The binder covers a largely hydrophobic surface of a glutathione S-transferase family protein from Alphaproteobacteria, made of helical stretches and nearby loops. It is a nanobody, numbered sequentially along its chain rather than by an antibody scheme.

Target: MALELYHHPQSTCSQKVRICLAEKRIPWVGRVVDIARRENLSPEYLAINPNGVVPALLHDGRAVIESAVMCQYLDELHPRAPRLTPADAVARAAMRAWLCFIDEVPSMAVRVASFQGVFLPHFQAMSQREYDDFVSANILRKIFFRRMGRGGFNQDEYDGAIEQLELTLERMERALAGHAWLVSDQFTIADICMAPLIVRMEDLGMAGRWADRAHVQSWYGRMRARPSFAEAFPEGARISRHKPGLPGGGEDRGPARAERGG

Starting nanobody: EVQLQESGGGLVQAGGSLRLSCAASGSIADALAVGWYRQAPGKQREVVAVIVVLGFISYVDSVKGRFTISRDNAKNTVYLQMNSLKPEDTAVYYCNVITAGRGYRNEWGKGTLVTVSS

Computed backbone of the complex, before any changes:
Amino acid sequence: MALELYHHPQSTCSQKVRICLAEKRIPWVGRVVDIARRENLSPEYLAINPNGVVPALLHDGRAVIESAVMCQYLDELHPRAPRLTPADAVARAAMRAWLCFIDEVPSMAVRVASFQGVFLPHFQAMSQREYDDFVSANILRKIFFRRMGRGGFNQDEYDGAIEQLELTLERMERALAGHAWLVSDQFTIADICMAPLIVRMEDLGMAGRWADRAHVQSWYGRMRARPSFAEAFPEGARISRHKPGLPGGGEDRGPARAERGG
Amino acid sequence: EVQLQESGGGLVQAGGSLRLSCAASGSIADALAVGWYRQAPGKQREVVAVIVVLGFISYVDSVKGRFTISRDNAKNTVYLQMNSLKPEDTAVYYCNVITAGRGYRNEWGKGTLVTVSS
Repeated sequence: MALELYHHPQSTCSQKVRICLAEKRIPWVGRVVDIARRENLSPEYLAINPNGVVPALLHDGRAVIESAVMCQYLDELHPRAPRLTPADAVARAAMRAWLCFIDEVPSMAVRVASFQGVFLPHFQAMSQREYDDFVSANILRKIFFRRMGRGGFNQDEYDGAIEQLELTLERMERALAGHAWLVSDQFTIADICMAPLIVRMEDLGMAGRWADRAHVQSWYGRMRARPSFAEAFPEGARISRHKPGLPGGGEDRGPARAERGG
Repeated sequence: EVQLQESGGGLVQAGGSLRLSCAASGSIADALAVGWYRQAPGKQREVVAVIVVLGFISYVDSVKGRFTISRDNAKNTVYLQMNSLKPEDTAVYYCNVITAGRGYRNEWGKGTLVTVSS
């Protein structure tokens, strides 16, 4: 029985699965995928995850893809650890609705903000021909990259992404007014999947956007205090390196030399 | 707010080498991106080399294999090693740092002139 996680330390979706693994106390072997060298688009990796993204989870050589699905799979696989899925059917449906929302709204919005604010120079160094070839190789993200181009998103597109992040924060604030976690007083996969996006927003300098949202602030404090958070965000896992060290210290992310980057 | 100061420019013969340095007034360890840009007379500023998060290091085609960008976070300095210089590399070279601050902020140096004589 072996669990292998193909991931990148700074990938928000990879961070969801690392939090889940830590919460469930599941041992795993890490395989770092070198996204900058396009290892995620190699024939070898596409045979594991045809979407060409991280993470991918292998269980005895069988792939589970999509990070929210991986979290649900890991919770089901390890019933003796604390459950991360509500027993009540309505609460469980609410958790799953949060998972869909997270993937559709803040995940896309953070991607727009990250690429516009940070990654655009990488693409601007490409010739138009190189860019077109990159877009052709990225079939899953083709529409996103065609909209972005080498010139970036326009102001309306960027403002729309920011509005979606504000919607996300407002929805969180309302939910957290009634209970400690996003679905209920139970910590669930919804909290796990939201946390990396809030971390990314902080790393992009957006923490001021929840300065007057006391419930989001309190929730984020509780998230950061969990031992699983420290395990999922070791040194180098955040795109901003000046952030305080993670609670729990510099624990290895599985065997130190089992992970391979480019 | 970070202030940037370039140095190391000057006059060099074609085929020669220069090393540009960009000293930051504060920490760049948390920079989201660092880079070098250049502007030749009468032309638009263009990207030369950048380091961004997730390990991306990129160069414009005309300098690939000749220029190397690096950073030393302990010294708050970004470098551009320029080898096999050509007259076409003549430009004012600008250092750029992108940091987190109300979203993100672009910080620019004042530039250093590089002149490559034939």

All structures, and all verdicts on whether a change helps or harms binding, come from computation rather than measurement. Each mutant is compared with the baseline, the best design so far, and every change is in the nanobody.

What happens with phenylalanine in place of Asp30, proline in place of Ala31 and tyrosine in place of Phe56? Computed binding goes down sharply. In CDR1, Phe30 loses the target's Ser240, and Pro31 gives up a faint contact with its Ile239. In CDR2, Tyr56 no longer reaches the target's Ile35. Proline may also constrain the loop, but the three effects cannot be separated.

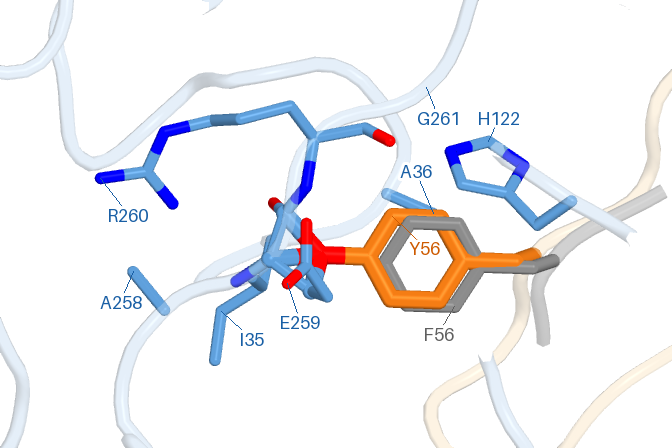
Tyrosine in place of Phe56, near target Ile35, Ala36 and His122, with the old side chain gray, the new one orange and target residues blue. Each close-up shows one of several predicted models, with close polar atoms joined by dashes; only those that persist from model to model count as bonds in the text.

How does a mutant fare with asparagine in place of Leu32, and valine in place of both Ile98 and Ala100? It is far inferior by the score, and cannot be placed reliably on the target. Leu32 lies against the target's Val118 and Ile239, where a polar amide plausibly fits poorly. In CDR3, Ile98 only grazes the target, while Ala100 meets its Leu204.

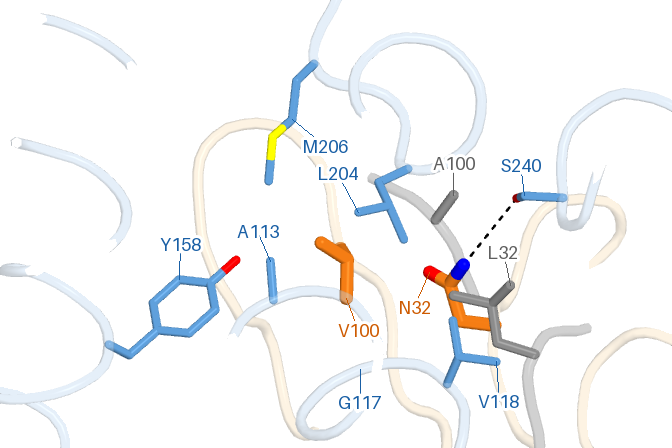
Asparagine in place of Leu32 and valine in place of Ala100, near target Val118 and Leu204.

What about glycine in place of Asp30, alanine in place of Val53 and tryptophan in place of Phe56? Computed binding goes up, and this mutant becomes the baseline. Trp56 keeps the old ring's partners, adds the target's Phe115 and Phe123, and hydrogen-bonds to its His122. Ala53 retains target Phe119 and Ile239. The nanobody shifts, Gly30 makes almost no contact, and Ala100 leaves target Leu204. The larger ring with its NH donor is a likely contributor, though it is not tested alone.

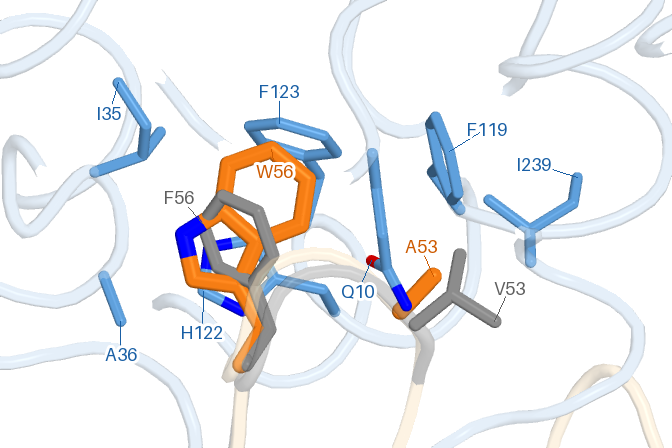
Tryptophan in place of Phe56 and alanine in place of Val53, near target Phe119, His122, Phe123 and Ile239.

Can CDR2 take isoleucine in place of Val50, threonine in place of Ala53 and leucine in place of Gly55? The mutant is inferior by the score. Ile50 adds the target's His122, Thr53 hydrogen-bonds to its Gln10, and Leu55 hardly engages. The nanobody moves, however, and its Leu54 loses target His8, Phe119 and the backbone hydrogen bond to Gln10. Those losses may outweigh the gains.

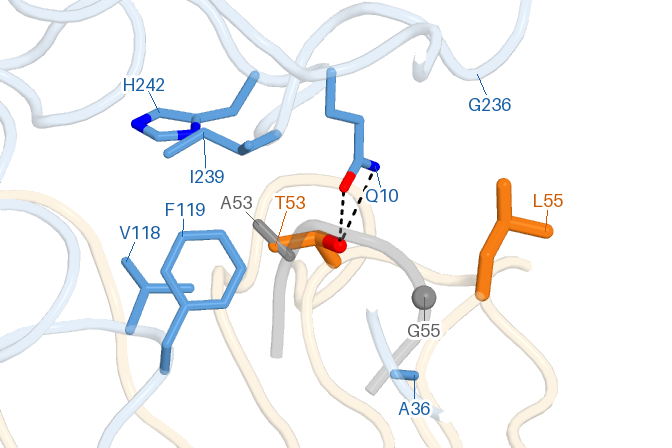
Threonine in place of Ala53 and leucine in place of Gly55, near target Gln10, Phe119 and Ile239.

What follows from valine in place of Ala53 and phenylalanine in place of Leu54? Computed binding goes down a long way. Val53 keeps the same partners, and Phe54 adds side-chain contacts with the target's Gln10, Ser11 and Ile35. The contacts do not explain the drop, although a rigid ring might crowd this site.

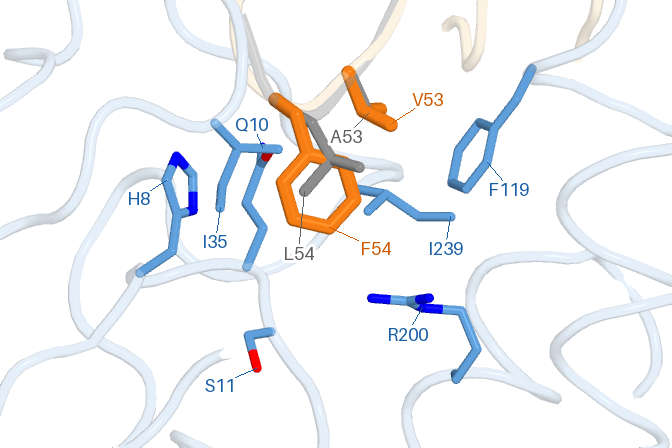
Phenylalanine in place of Leu54 and valine in place of Ala53, near target His8, Gln10, Ile35 and Phe119.

Where do isoleucine in place of Leu54, glutamine in place of Ser58 and phenylalanine in place of Tyr104 lead? The result is much inferior by the score, with no dependable binding position. In the baseline, Leu54 meets the target's His8 and Phe119, Ser58 hydrogen-bonds to its His122, and Tyr104 covers its Gly117. Different branching at 54 or extra length at 58 could disturb that fit.

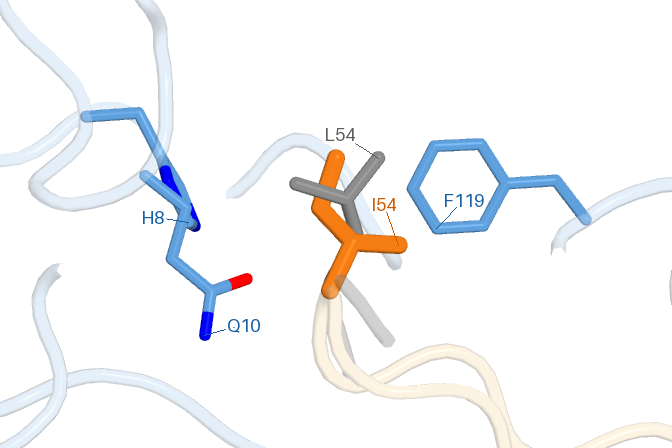
Isoleucine in place of Leu54, near target His8, Gln10 and Phe119.

And serine in place of Gly30, glutamine in place of Ser58 and phenylalanine in place of Tyr59? Computed binding again goes down steeply, and the placement is uncertain. Gly30 and Tyr59 only brush the target. Both mutants carrying Gln58 fare badly, suggesting that the bond to the target's His122 needs serine's short reach.

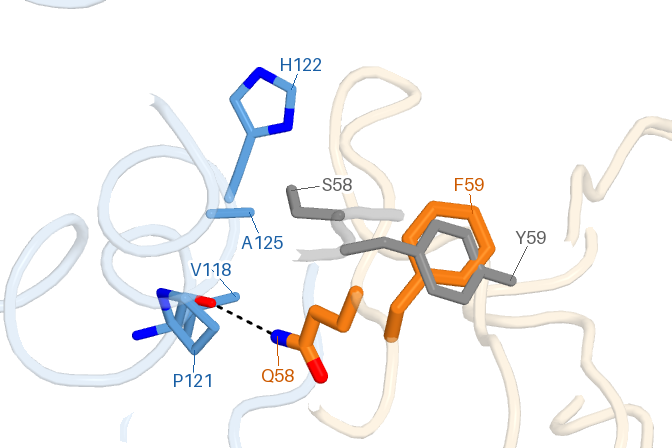
Glutamine in place of Ser58 and phenylalanine in place of Tyr59, near target His122 and Ala125.

What is the effect of methionine in place of both Leu54 and Tyr104, with leucine in place of Gly103? This mutant is superior by the score and is carried forward. Met54 keeps leucine's contacts and adds packing with the target's Gln10 and Ile35, perhaps because an unbranched chain adapts readily. Met104 trades target Gly117 for Leu204, which Ala100 also regains. The gain comes even though Leu103 loses the backbone hydrogen bond to target Gly205.

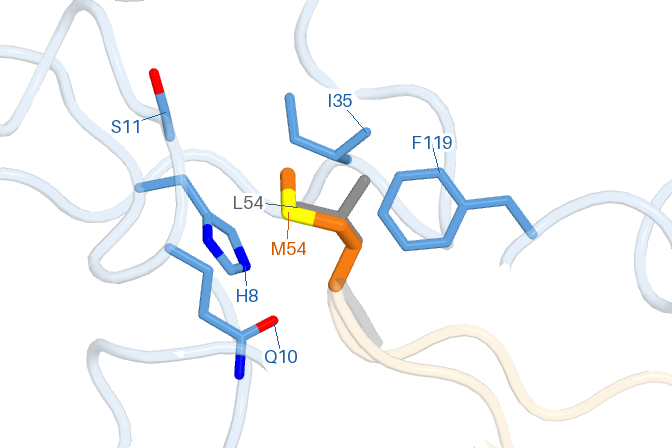
Methionine in place of Leu54, near target His8, Gln10, Ile35 and Phe119.

How do leucine in place of Ile51, threonine in place of Val52 and alanine in place of Gly55 compare? They leave the design far inferior by the score, without a trustworthy model of the complex. All three original residues touch the target only lightly, so contacts explain little. They may instead help shape CDR2.

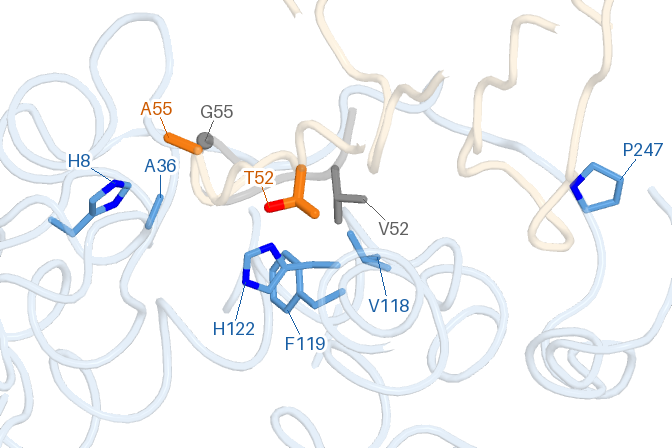
Threonine in place of Val52 and alanine in place of Gly55, near target Ala36, Val118 and His122.

What comes of glycine in place of Leu103 and isoleucine in place of Met104? Computed binding goes up, giving a new baseline. Gly103 restores the backbone hydrogen bond to the target's Gly205, possibly through its conformational freedom. Ile104 reaches both target Gly117 and Leu204, where tyrosine and methionine each reach one. Either change, or both, could account for the gain.

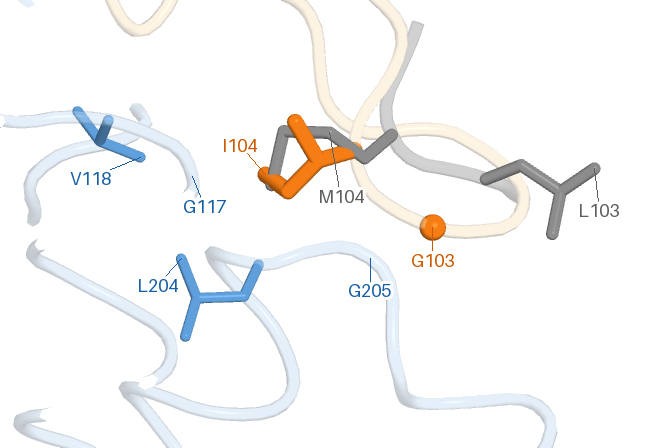
Isoleucine in place of Met104 and glycine in place of Leu103, near target Gly117, Leu204 and Gly205.

What if there is isoleucine in place of Leu32, histidine in place of Tyr59 and valine in place of Ile98? By the score, the mutant is markedly inferior. Ile32 keeps leucine's partners, His59 stays peripheral, and Val98 loses faint contacts with the target's Val118 and Pro121. Elsewhere, Ala53 gains target Phe119 while Val52 loses both it and Val118. These modest differences do not clearly explain so large a fall.

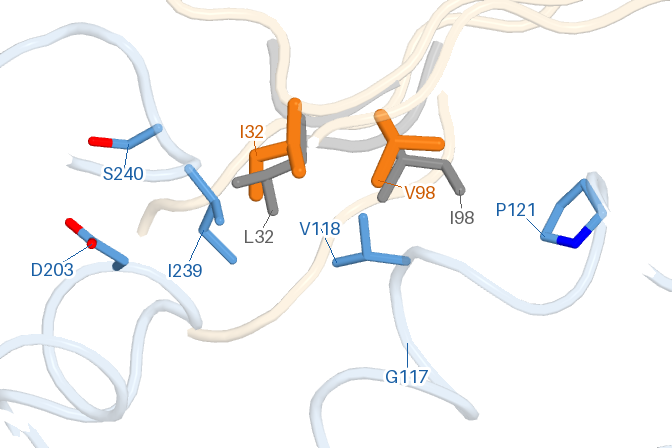
Isoleucine in place of Leu32 and valine in place of Ile98, near target Val118, Pro121 and Ile239.

How does the interface respond to phenylalanine in place of Ala53 and arginine in place of Tyr59? Computed binding goes down heavily. Arg59 remains marginal, while Phe53 adds the target's Gln10 and Phe119. The nanobody shifts: Met54 and Trp56 both lose Phe119, and Val52 loses target Val118. The new ring seems to gain its contacts at its neighbors' expense.

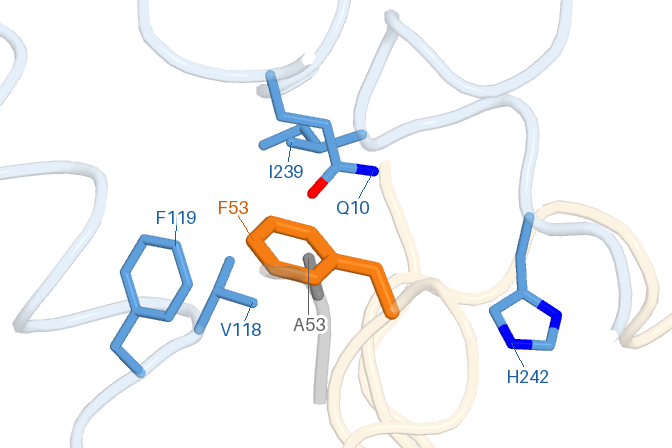
Phenylalanine in place of Ala53, near target Gln10, Phe119 and Ile239.

What results from leucine in place of Met54, arginine in place of Gly103 and tyrosine in place of Ile104? The mutant is inferior by the score. Leu54 keeps its backbone bond to the target's Gln10 but stops packing against it, and Arg103 forfeits the bond to target Gly205. Tyr104 hydrogen-bonds to the backbone of target Gly117 but misses Leu204. Val52 also loses its packing, so the cost may be spread over several sites.

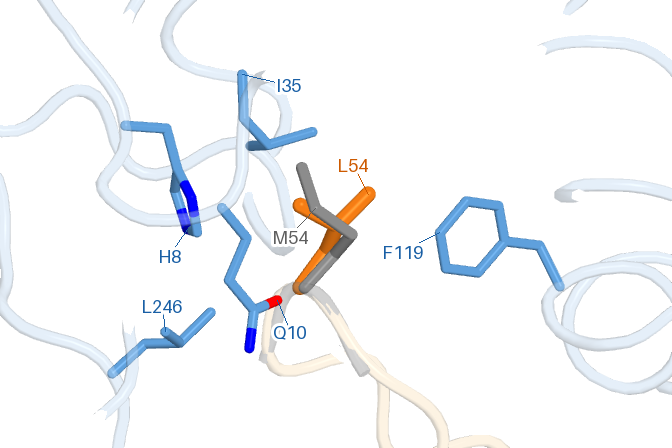
Leucine in place of Met54, near target His8, Gln10 and Phe119.

What do tyrosine in place of Gly30, phenylalanine in place of Gly103 and threonine in place of Ile104 do? Computed binding goes down greatly. Tyr30 reaches the target's Arg241, but Phe103 lacks the bond to its Gly205, as leucine and arginine do. Thr104 exchanges nonpolar packing for a hydrogen bond to the backbone of target Leu204, apparently a poor trade. The nanobody's Val52 and Arg71 lose packing too.

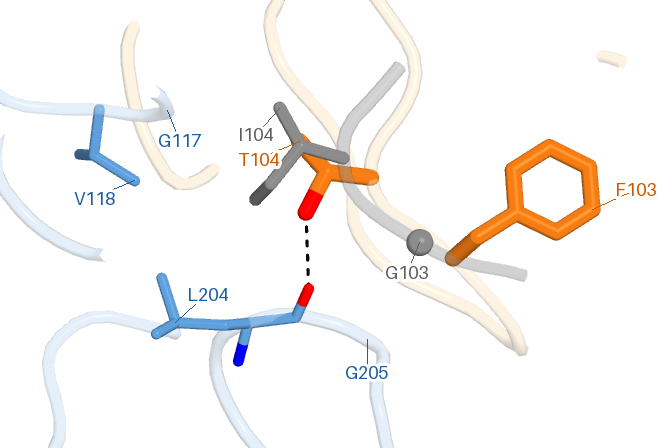
Threonine in place of Ile104 and phenylalanine in place of Gly103, near target Gly117, Leu204 and Gly205.

How does the design behave with asparagine in place of Leu32, leucine in place of Met54 and glycine in place of Arg102? It is far inferior by the score, and no reliable arrangement emerges. Leu54 is tolerated in earlier baselines, and Arg102 only skims the target's Gly205. Suspicion falls on Asn32, since both mutants that bring this amide to the target's Val118 and Ile239 lose a defined placement.

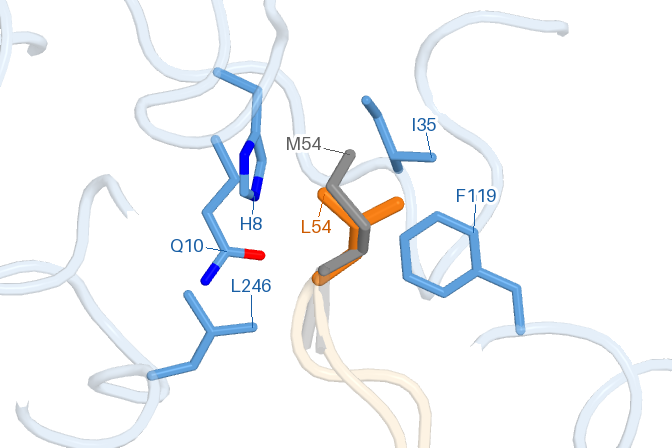
Leucine in place of Met54, near target His8, Gln10, Ile35 and Phe119.

The best design overall carries Gly30, Ala53, Met54, Trp56 and Ile104, with Gly103 restored. It is far superior to the start by the score, and its interface is predicted with confidence.

Final nanobody: EVQLQESGGGLVQAGGSLRLSCAASGSIAGALAVGWYRQAPGKQREVVAVIVAMGWISYVDSVKGRFTISRDNAKNTVYLQMNSLKPEDTAVYYCNVITAGRGIRNEWGKGTLVTVSS

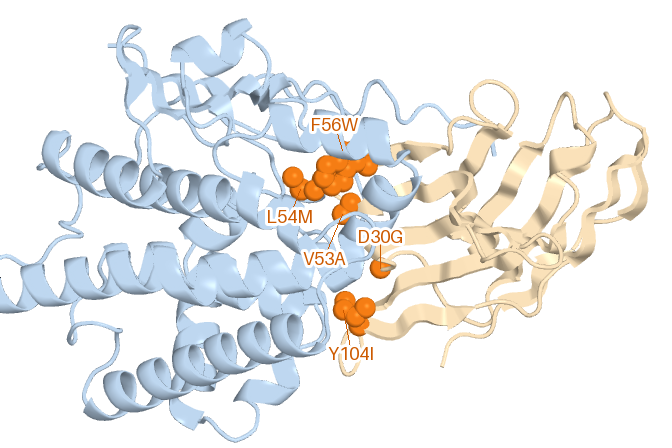
The final complex, with the target pale blue, the nanobody pale orange and side chains that differ from the start as orange spheres.

The predictions favor a binder that covers this target's hydrophobic surface and adds a few well-placed hydrogen bonds, although the grouped changes leave individual contributions uncertain. CDR2 carries much of the interface: tryptophan at 56 against target Phe119, His122 and Phe123, flexible methionine at 54 beside His8 and Gln10, small alanine at 53, and serine at 58 bonding to His122. Nonpolar Leu32 and Val52 cover the target's Val118. In CDR3, glycine at 103 allows the backbone bond to target Gly205, and isoleucine at 104 spans Gly117 and Leu204.

The predictions argue against polar residues at 32 and 52, phenylalanine at 53 or 54, glutamine at 58 and replacing Gly55. They also warn against chasing extra contacts that displace those a neighboring residue already makes.